Substitutions in a nanobody against a peroxiredoxin family protein

The target was a peroxiredoxin family protein, with this sequence: MEKKKKRMAIIASKGTLDMAYPPLILASTAAAMDAEVAIFFTLYGVDIVNKKKNHSLKVAPIANPAMPSPVPFPNILGVLPGMTSLATMMMNGMVKKINWPSIPELLNLCTEAGVRMIACTPTLEMTGVSKDDLVEGVEVAGAAEFLDFAFDADISLFV

The starting nanobody, numbered sequentially like the target, was: QVQLQESGGGLVQTGGSLRLSCKASGRTFSKYPVAWSRQAPGKQREFVASIFPSARYIYYSGSVKGRFTVSRDNAKETVYLQMNDLKPEDSAVYYCAAKEREKRKSFPERTKYWGRGTQVTVSS

Every structure here was computed, and every statement about binding is a prediction drawn from those structures, not a measurement.

Candidate 1. The Y59H/K99H/F107Y variant was predicted to lose affinity for the target. These substitutions put histidines into CDR2 and CDR3 and added a hydroxyl to a CDR3 phenylalanine. Neither the starting nanobody nor the variant could be placed reliably on the target, so we had no trustworthy contacts to explain the decline. The starting design remained the incumbent.

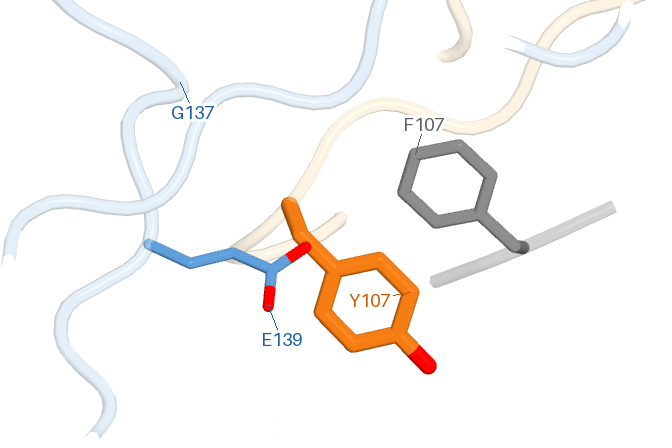
F107Y near target G137 and E139, with the old binder laid onto the new pose and, as in all close-ups, the old side chain gray, the new one orange and target residues blue. These views use one predicted model apiece and draw its polar contacts as dashes; only those that persist from model to model count as bonds in the text.

Candidate 2. With P33F, predicted binding improved greatly relative to the incumbent. The nanobody now had a well-defined position, with the new CDR1 phenylalanine resting against target A32, E112 and A113. Those residues lie in helices, where the short side chains of alanine leave room for a large, flat group. The ring plausibly covered a surface that the compact proline could not, although removing proline also freed the backbone. This candidate became the incumbent.

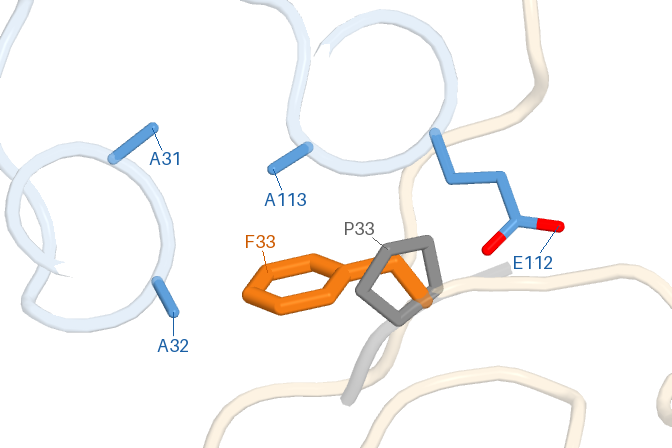
P33F, shown with target A31, A32, E112 and A113.

Candidate 3. For F33H/F52Y/Y57Q, the modelled interface was far worse than the incumbent's. In the incumbent, CDR2 supplied aromatic rings alongside F33: F52 lay against target A32, L109, E112 and A113, while Y57 covered target P101 and L109 and hydrogen-bonded to target E105. The variant had no dependable pose at all. Each substitution made a side chain more polar over a largely nonpolar surface, which probably suited it poorly, but we could not apportion the loss among them. The incumbent stayed.

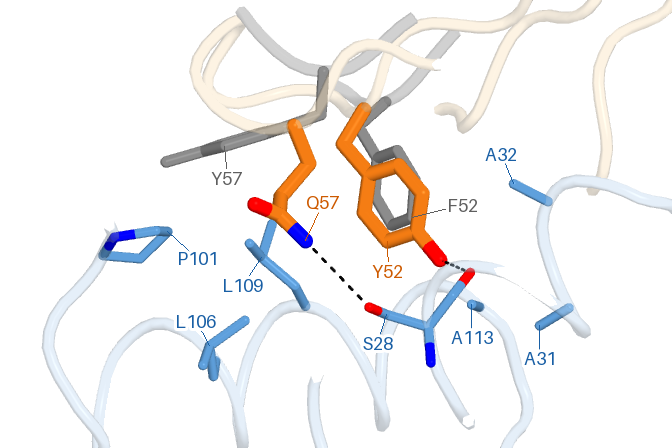
F52Y and Y57Q, shown with target residues including A32, P101, L109 and A113.

Candidate 4. The predicted consequence of P53S/P108N/E109R was stronger binding. In CDR2, P53 had simply leaned on target E112, whereas serine hydrogen-bonded to it through both backbone and side chain. In CDR3, P108 had touched target G114. Asparagine instead lay against target T111 and G137, hydrogen-bonded to the backbone of target V115, and paired its own backbone with that of G137. Binder position 109 made no lasting contact with either charge. Elsewhere, binder R56 gained a hydrogen bond to target N99, and F33 lost touch with target A113.

Proline has no backbone NH to donate, so replacing it may have helped these loops engage polar groups, though no substitution was tested alone. All three were carried into the new incumbent.

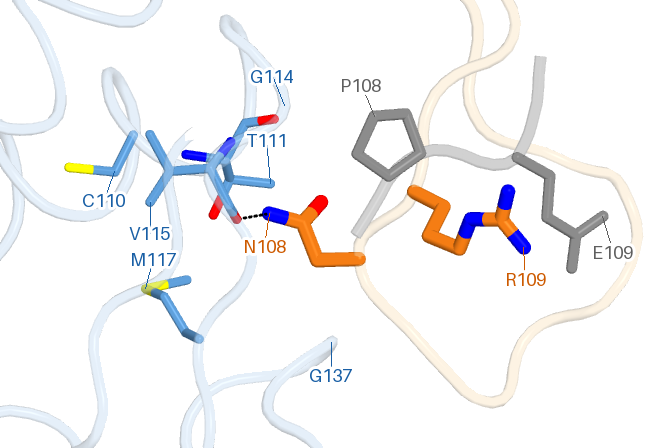
P108N and E109R, with the old binder laid onto the new pose, near target T111, G114, V115 and G137.

Candidate 5. F33D/R56F/R110K was expected to bind the target far more loosely. The incumbent's F33 had rested on target A32 and E112, and its R56 had hydrogen-bonded to target N99 and formed a salt bridge with target E105. Its R110, in CDR3, had touched target E112 and hydrogen-bonded to the backbone of target T111. After the substitutions, the nanobody could no longer be positioned with confidence. Aspartate at 33 was a natural suspect, since it replaced a ring with a negative charge beside a glutamate, but phenylalanine at 56 also gave up polar bonds. We kept the incumbent.

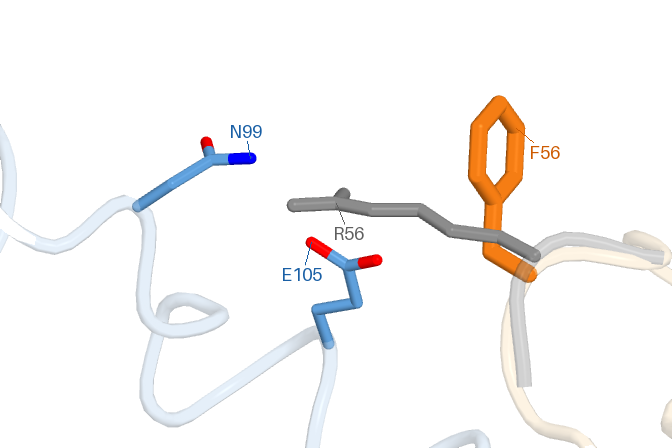
R56F near target N99 and E105, with the variant laid onto the earlier design's pose.

Candidate 6. For R56N/Y57W/R101H, predicted affinity was severely compromised. The shorter asparagine at 56 held neither target N99 nor E105. Tryptophan at 57 still covered target P101 and L109, but lacked the tyrosine's hydrogen bond to E105. There were gains in CDR3, where H101, unlike the arginine before it, touched target T111 and hydrogen-bonded to its backbone, and binder K103 reached target E136. Losing the links from both 56 and 57 to E105 may have been costly, or the bulkier tryptophan may have fitted badly. Either way, new contacts did not guarantee a better design, and the incumbent stayed.

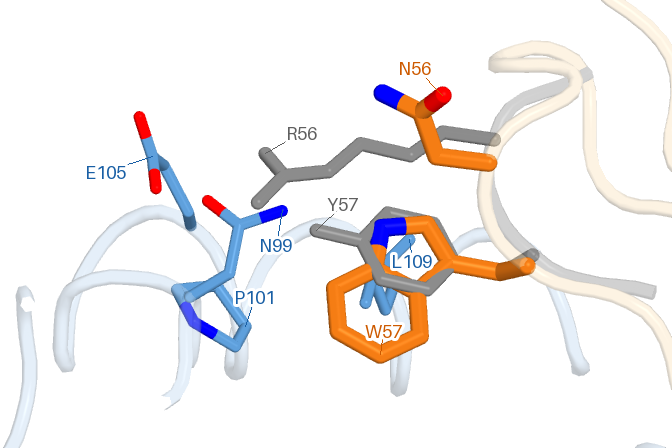
Y57W and R56N, shown with target N99, P101, E105 and L109.

Candidate 7. The R56K variant was predicted to keep roughly the incumbent's affinity. Lysine preserved the positive charge but only brushed target E105, giving up the arginine's salt bridge and its hydrogen bonds to target N99. Those bonds apparently contributed little, perhaps because exposed polar groups can be satisfied by water. The substitution was not adopted.

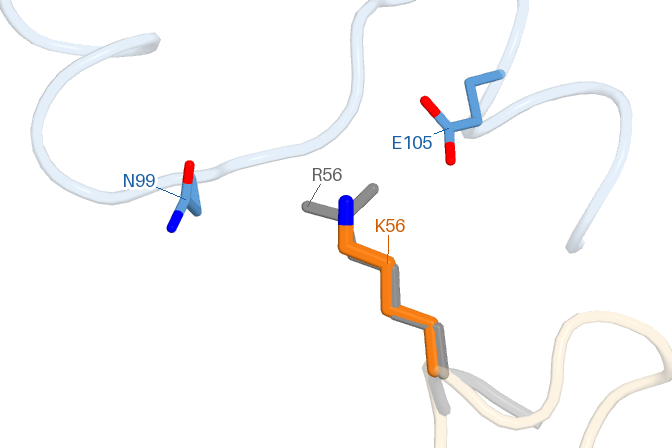
R56K, shown with target N99 and E105.

Candidate 8. With A55G, modelled binding persisted essentially unchanged. Neither alanine nor glycine at this CDR2 position made a consistent contact with the target. Removing the methyl group thus cost no interface, and any added flexibility had no evident effect. The incumbent kept its alanine.

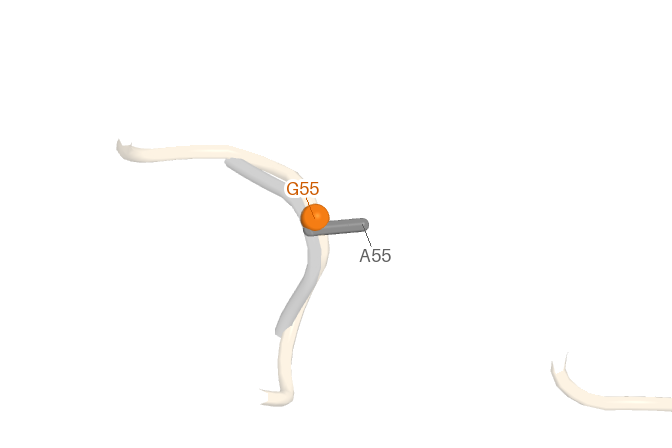
A55G, with no target residue close enough to be drawn.

Candidate 9. For F33V, the computed interface was far poorer than the incumbent's. Valine still touched target E112 but no longer reached target A32, and binder Y59 lost its contact with target M33. Binder R110 picked up target G114 and a hydrogen bond to the backbone of E112, without making up the difference.

Here we had a single substitution, and it showed that being hydrophobic was not enough at position 33. The site seemed to need the size and flat shape of phenylalanine, a reading consistent with the poor showing of proline and of the histidine and aspartate candidates. F33 was retained.

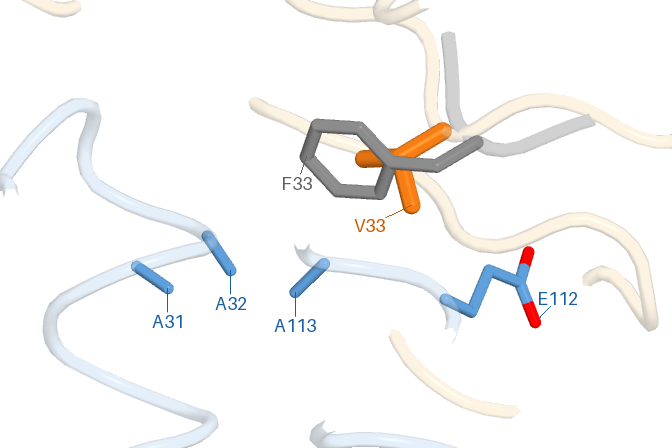
F33V, shown with target A31, A32, E112 and A113.

Candidate 10. The expected consequence of R101V/K105S/K112Q was strengthened binding. All three substitutions removed positive charges from CDR3. Binder R101 had made no stable contact, whereas valine settled against target T111 and E112. K105 had also been unengaged, and its replacement serine grazed target K131 and the stretch from E136 to V138. Binder K112 had formed a salt bridge with target D34 but also sat near the positively charged target K5. Glutamine gave up both the attraction and the repulsion, making only slight contact with K5.

The loop also engaged elsewhere, with binder K103 meeting target T111 and E136, and binder R104 forming a backbone-to-backbone hydrogen bond with target G137. Shorter, neutral side chains may have let CDR3 lie closer to the surface, but the credit belonged to the set. This candidate became the incumbent.

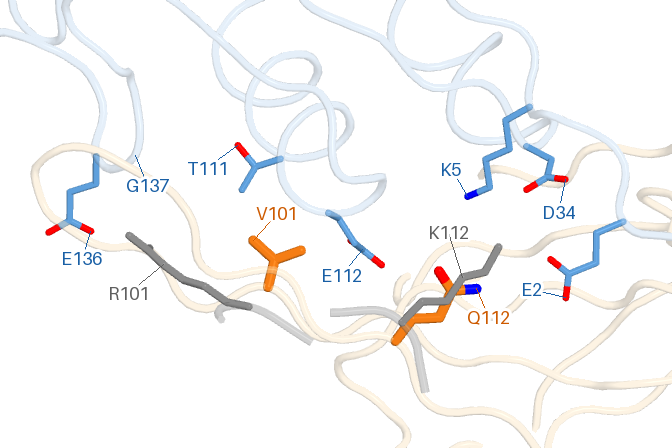
R101V and K112Q, shown with target residues including K5, D34, T111 and E112.

Candidate 11. S54N was predicted to bind the target much as the incumbent did. Serine at this CDR2 position had no regular partner, and the slightly longer asparagine only skimmed target E105 and L109. Such a glancing contact presumably buried too little surface to matter, and the incumbent stayed.

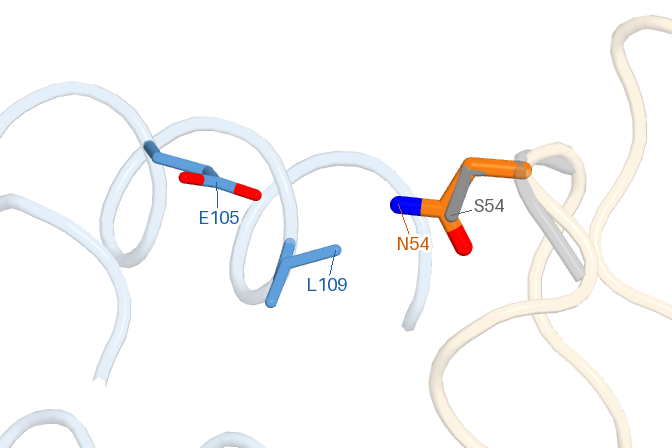
S54N, shown with target E105 and L109.

Candidate 12. For R56K, now made in the newer incumbent, predicted affinity was essentially unaltered. The arginine had formed a salt bridge with target E105, while the lysine held no target residue consistently. As in candidate 7, that bridge appeared dispensable, at least while the positive charge remained. Arginine stayed in place.

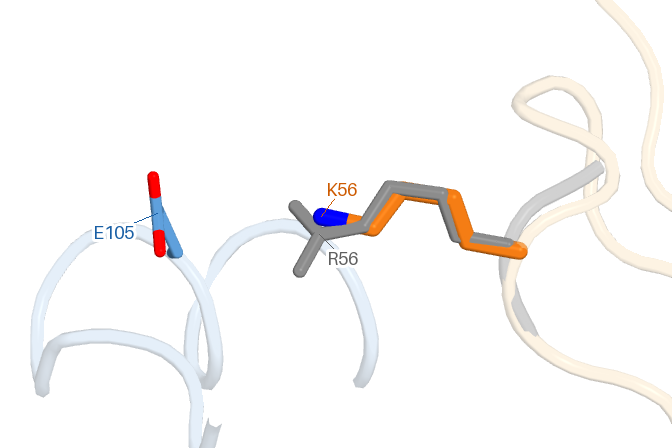
R56K, shown with target E105.

Candidate 13. The Y32L/S54N/R56K variant was expected to retain about the incumbent's affinity. In CDR1, leucine at 32 made only marginal contact with target E112, as tyrosine had. N54 again skimmed target E105 and L109, and K56 traded the salt bridge for light contact with target N99 and E105. Binder K99 also stopped resting against target A113. These positions seemed to form a tolerant rim around the interface, and none of the substitutions was kept.

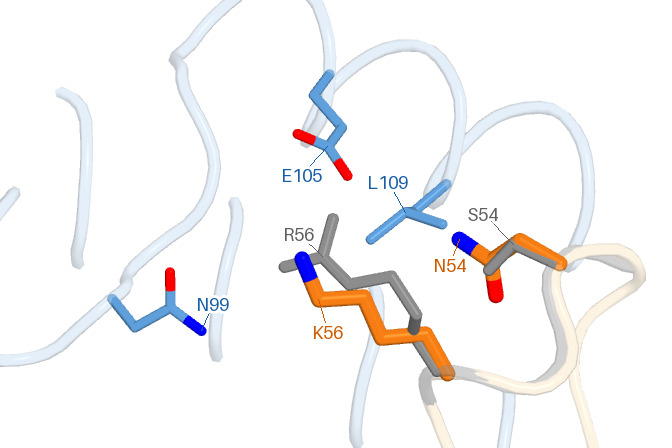
R56K and S54N, shown with target N99, E105 and L109.

Candidate 14. With V34M, computed binding stayed about level with the incumbent's. Neither side chain engaged the target, as one would expect of a CDR1 position that usually points into the nanobody's core. Neighbouring F33 lost its backbone hydrogen bond to target E112, with no clear penalty. The incumbent was unchanged.

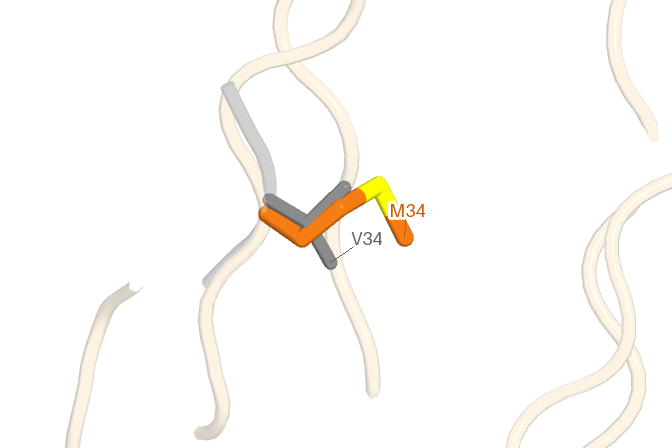
V34M, with no target residue close enough to be drawn.

Candidate 15. For R110E, the modelled interface was about equal to the incumbent's. The CDR3 arginine had lain against target G114, and glutamate only grazed it. Since even reversing the charge made little difference, this position probably supplied no important electrostatic attraction. The substitution was not carried forward.

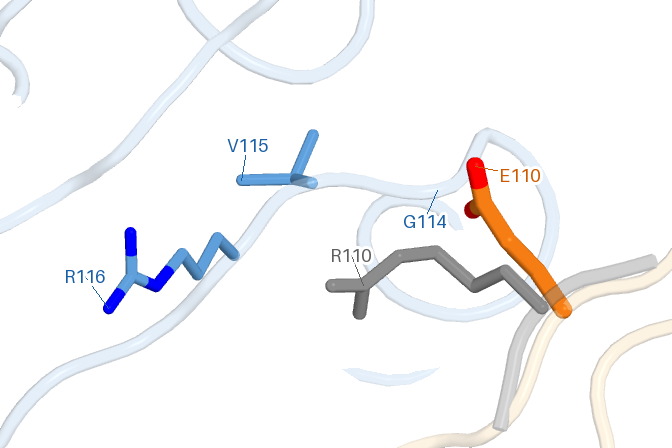
R110E, shown with target G114, V115 and R116.

Candidate 16. The predicted consequence of S50I/S53H/Y57F was greatly weakened binding. Each of these CDR2 residues had carried a hydroxyl and made a hydrogen bond: S50 to the backbone of target A32, S53 to target E112, and Y57 to target E105. With the hydroxyls gone, no reliable pose remained. Isoleucine and histidine are also much larger than serine and may have crowded the region around F33 and F52, though this candidate could not separate the causes. The incumbent stayed.

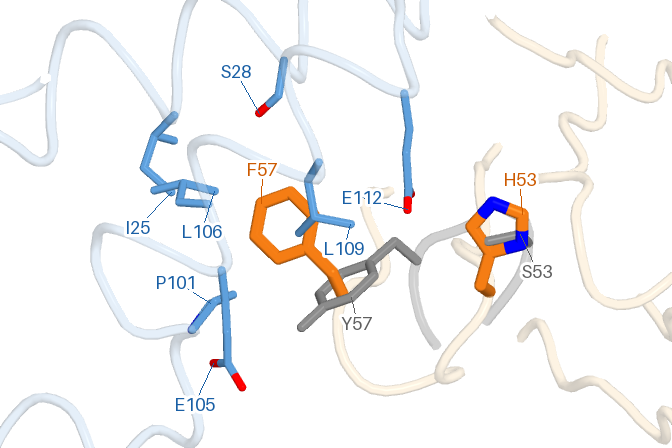
Y57F and S53H, shown with target residues including P101, E105, L109 and E112.

Candidate 17. Y57F was predicted to bind about as tightly as the incumbent. Phenylalanine kept the ring against target P101 and L109 and lost only the hydrogen bond to target E105, so the hydroxyl appeared unnecessary. That pointed to S50I, S53H or a combined effect as the source of the loss in candidate 16. The incumbent kept its tyrosine.

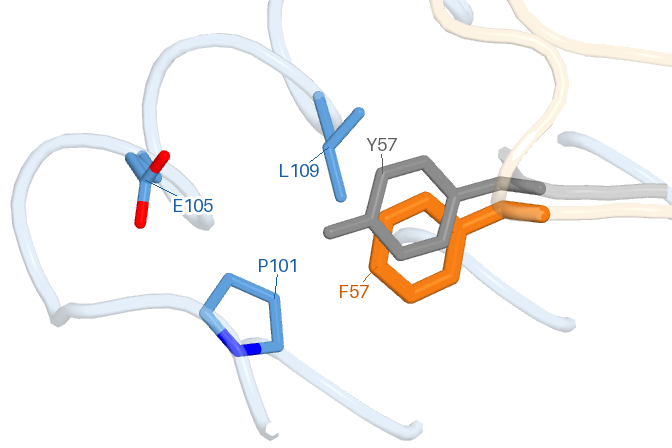
Y57F, shown with target P101, E105 and L109.

The best design overall was therefore candidate 10, carrying P33F/P53S/R101V/K105S/P108N/E109R/K112Q. It had a confidently modelled interface and was predicted to bind far better than the start.

Its sequence was: QVQLQESGGGLVQTGGSLRLSCKASGRTFSKYFVAWSRQAPGKQREFVASIFSSARYIYYSGSVKGRFTVSRDNAKETVYLQMNDLKPEDSAVYYCAAKEVEKRSSFNRRTQYWGRGTQVTVSS

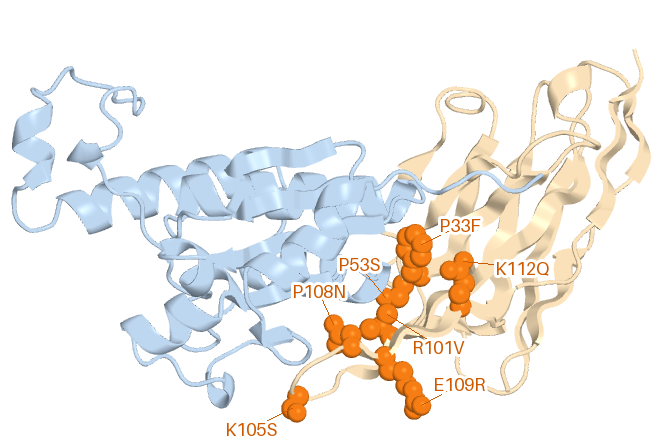
The whole final complex, with the target pale blue, the binder pale orange and the side chains that differ from the start as orange spheres.

So what did this target want from a binder? Above all, the predictions favored aromatic coverage of the helical surface around target A32, L109, E112 and A113. Phenylalanine at binder position 33 had the clearest support. Beside it lay F52 and a ring at 57, where tyrosine and phenylalanine served about equally. Binder Y59 and framework F47 extended the coverage to target M33, and framework R45 formed a salt bridge with target D34, though their individual contributions were not tested.

Around that centre, the predictions favored small hydrogen-bonding residues at binder positions 50 and 53, facing the backbone of target A32 and the carboxylate of target E112. They also favored a CDR3 lying along target T111 and G137, with compact valine at 101, asparagine at 108 and neutral residues at 105 and 112, although these preferences came from grouped substitutions. Binder positions 32, 34, 54, 55 and 110 tolerated the changes tried, and 56 accepted lysine. What the predictions argued against was shrinking F33, making the central rings more polar, replacing the serines at 50 and 53 together with bulkier residues, or changing 56 and 57 together to asparagine and tryptophan.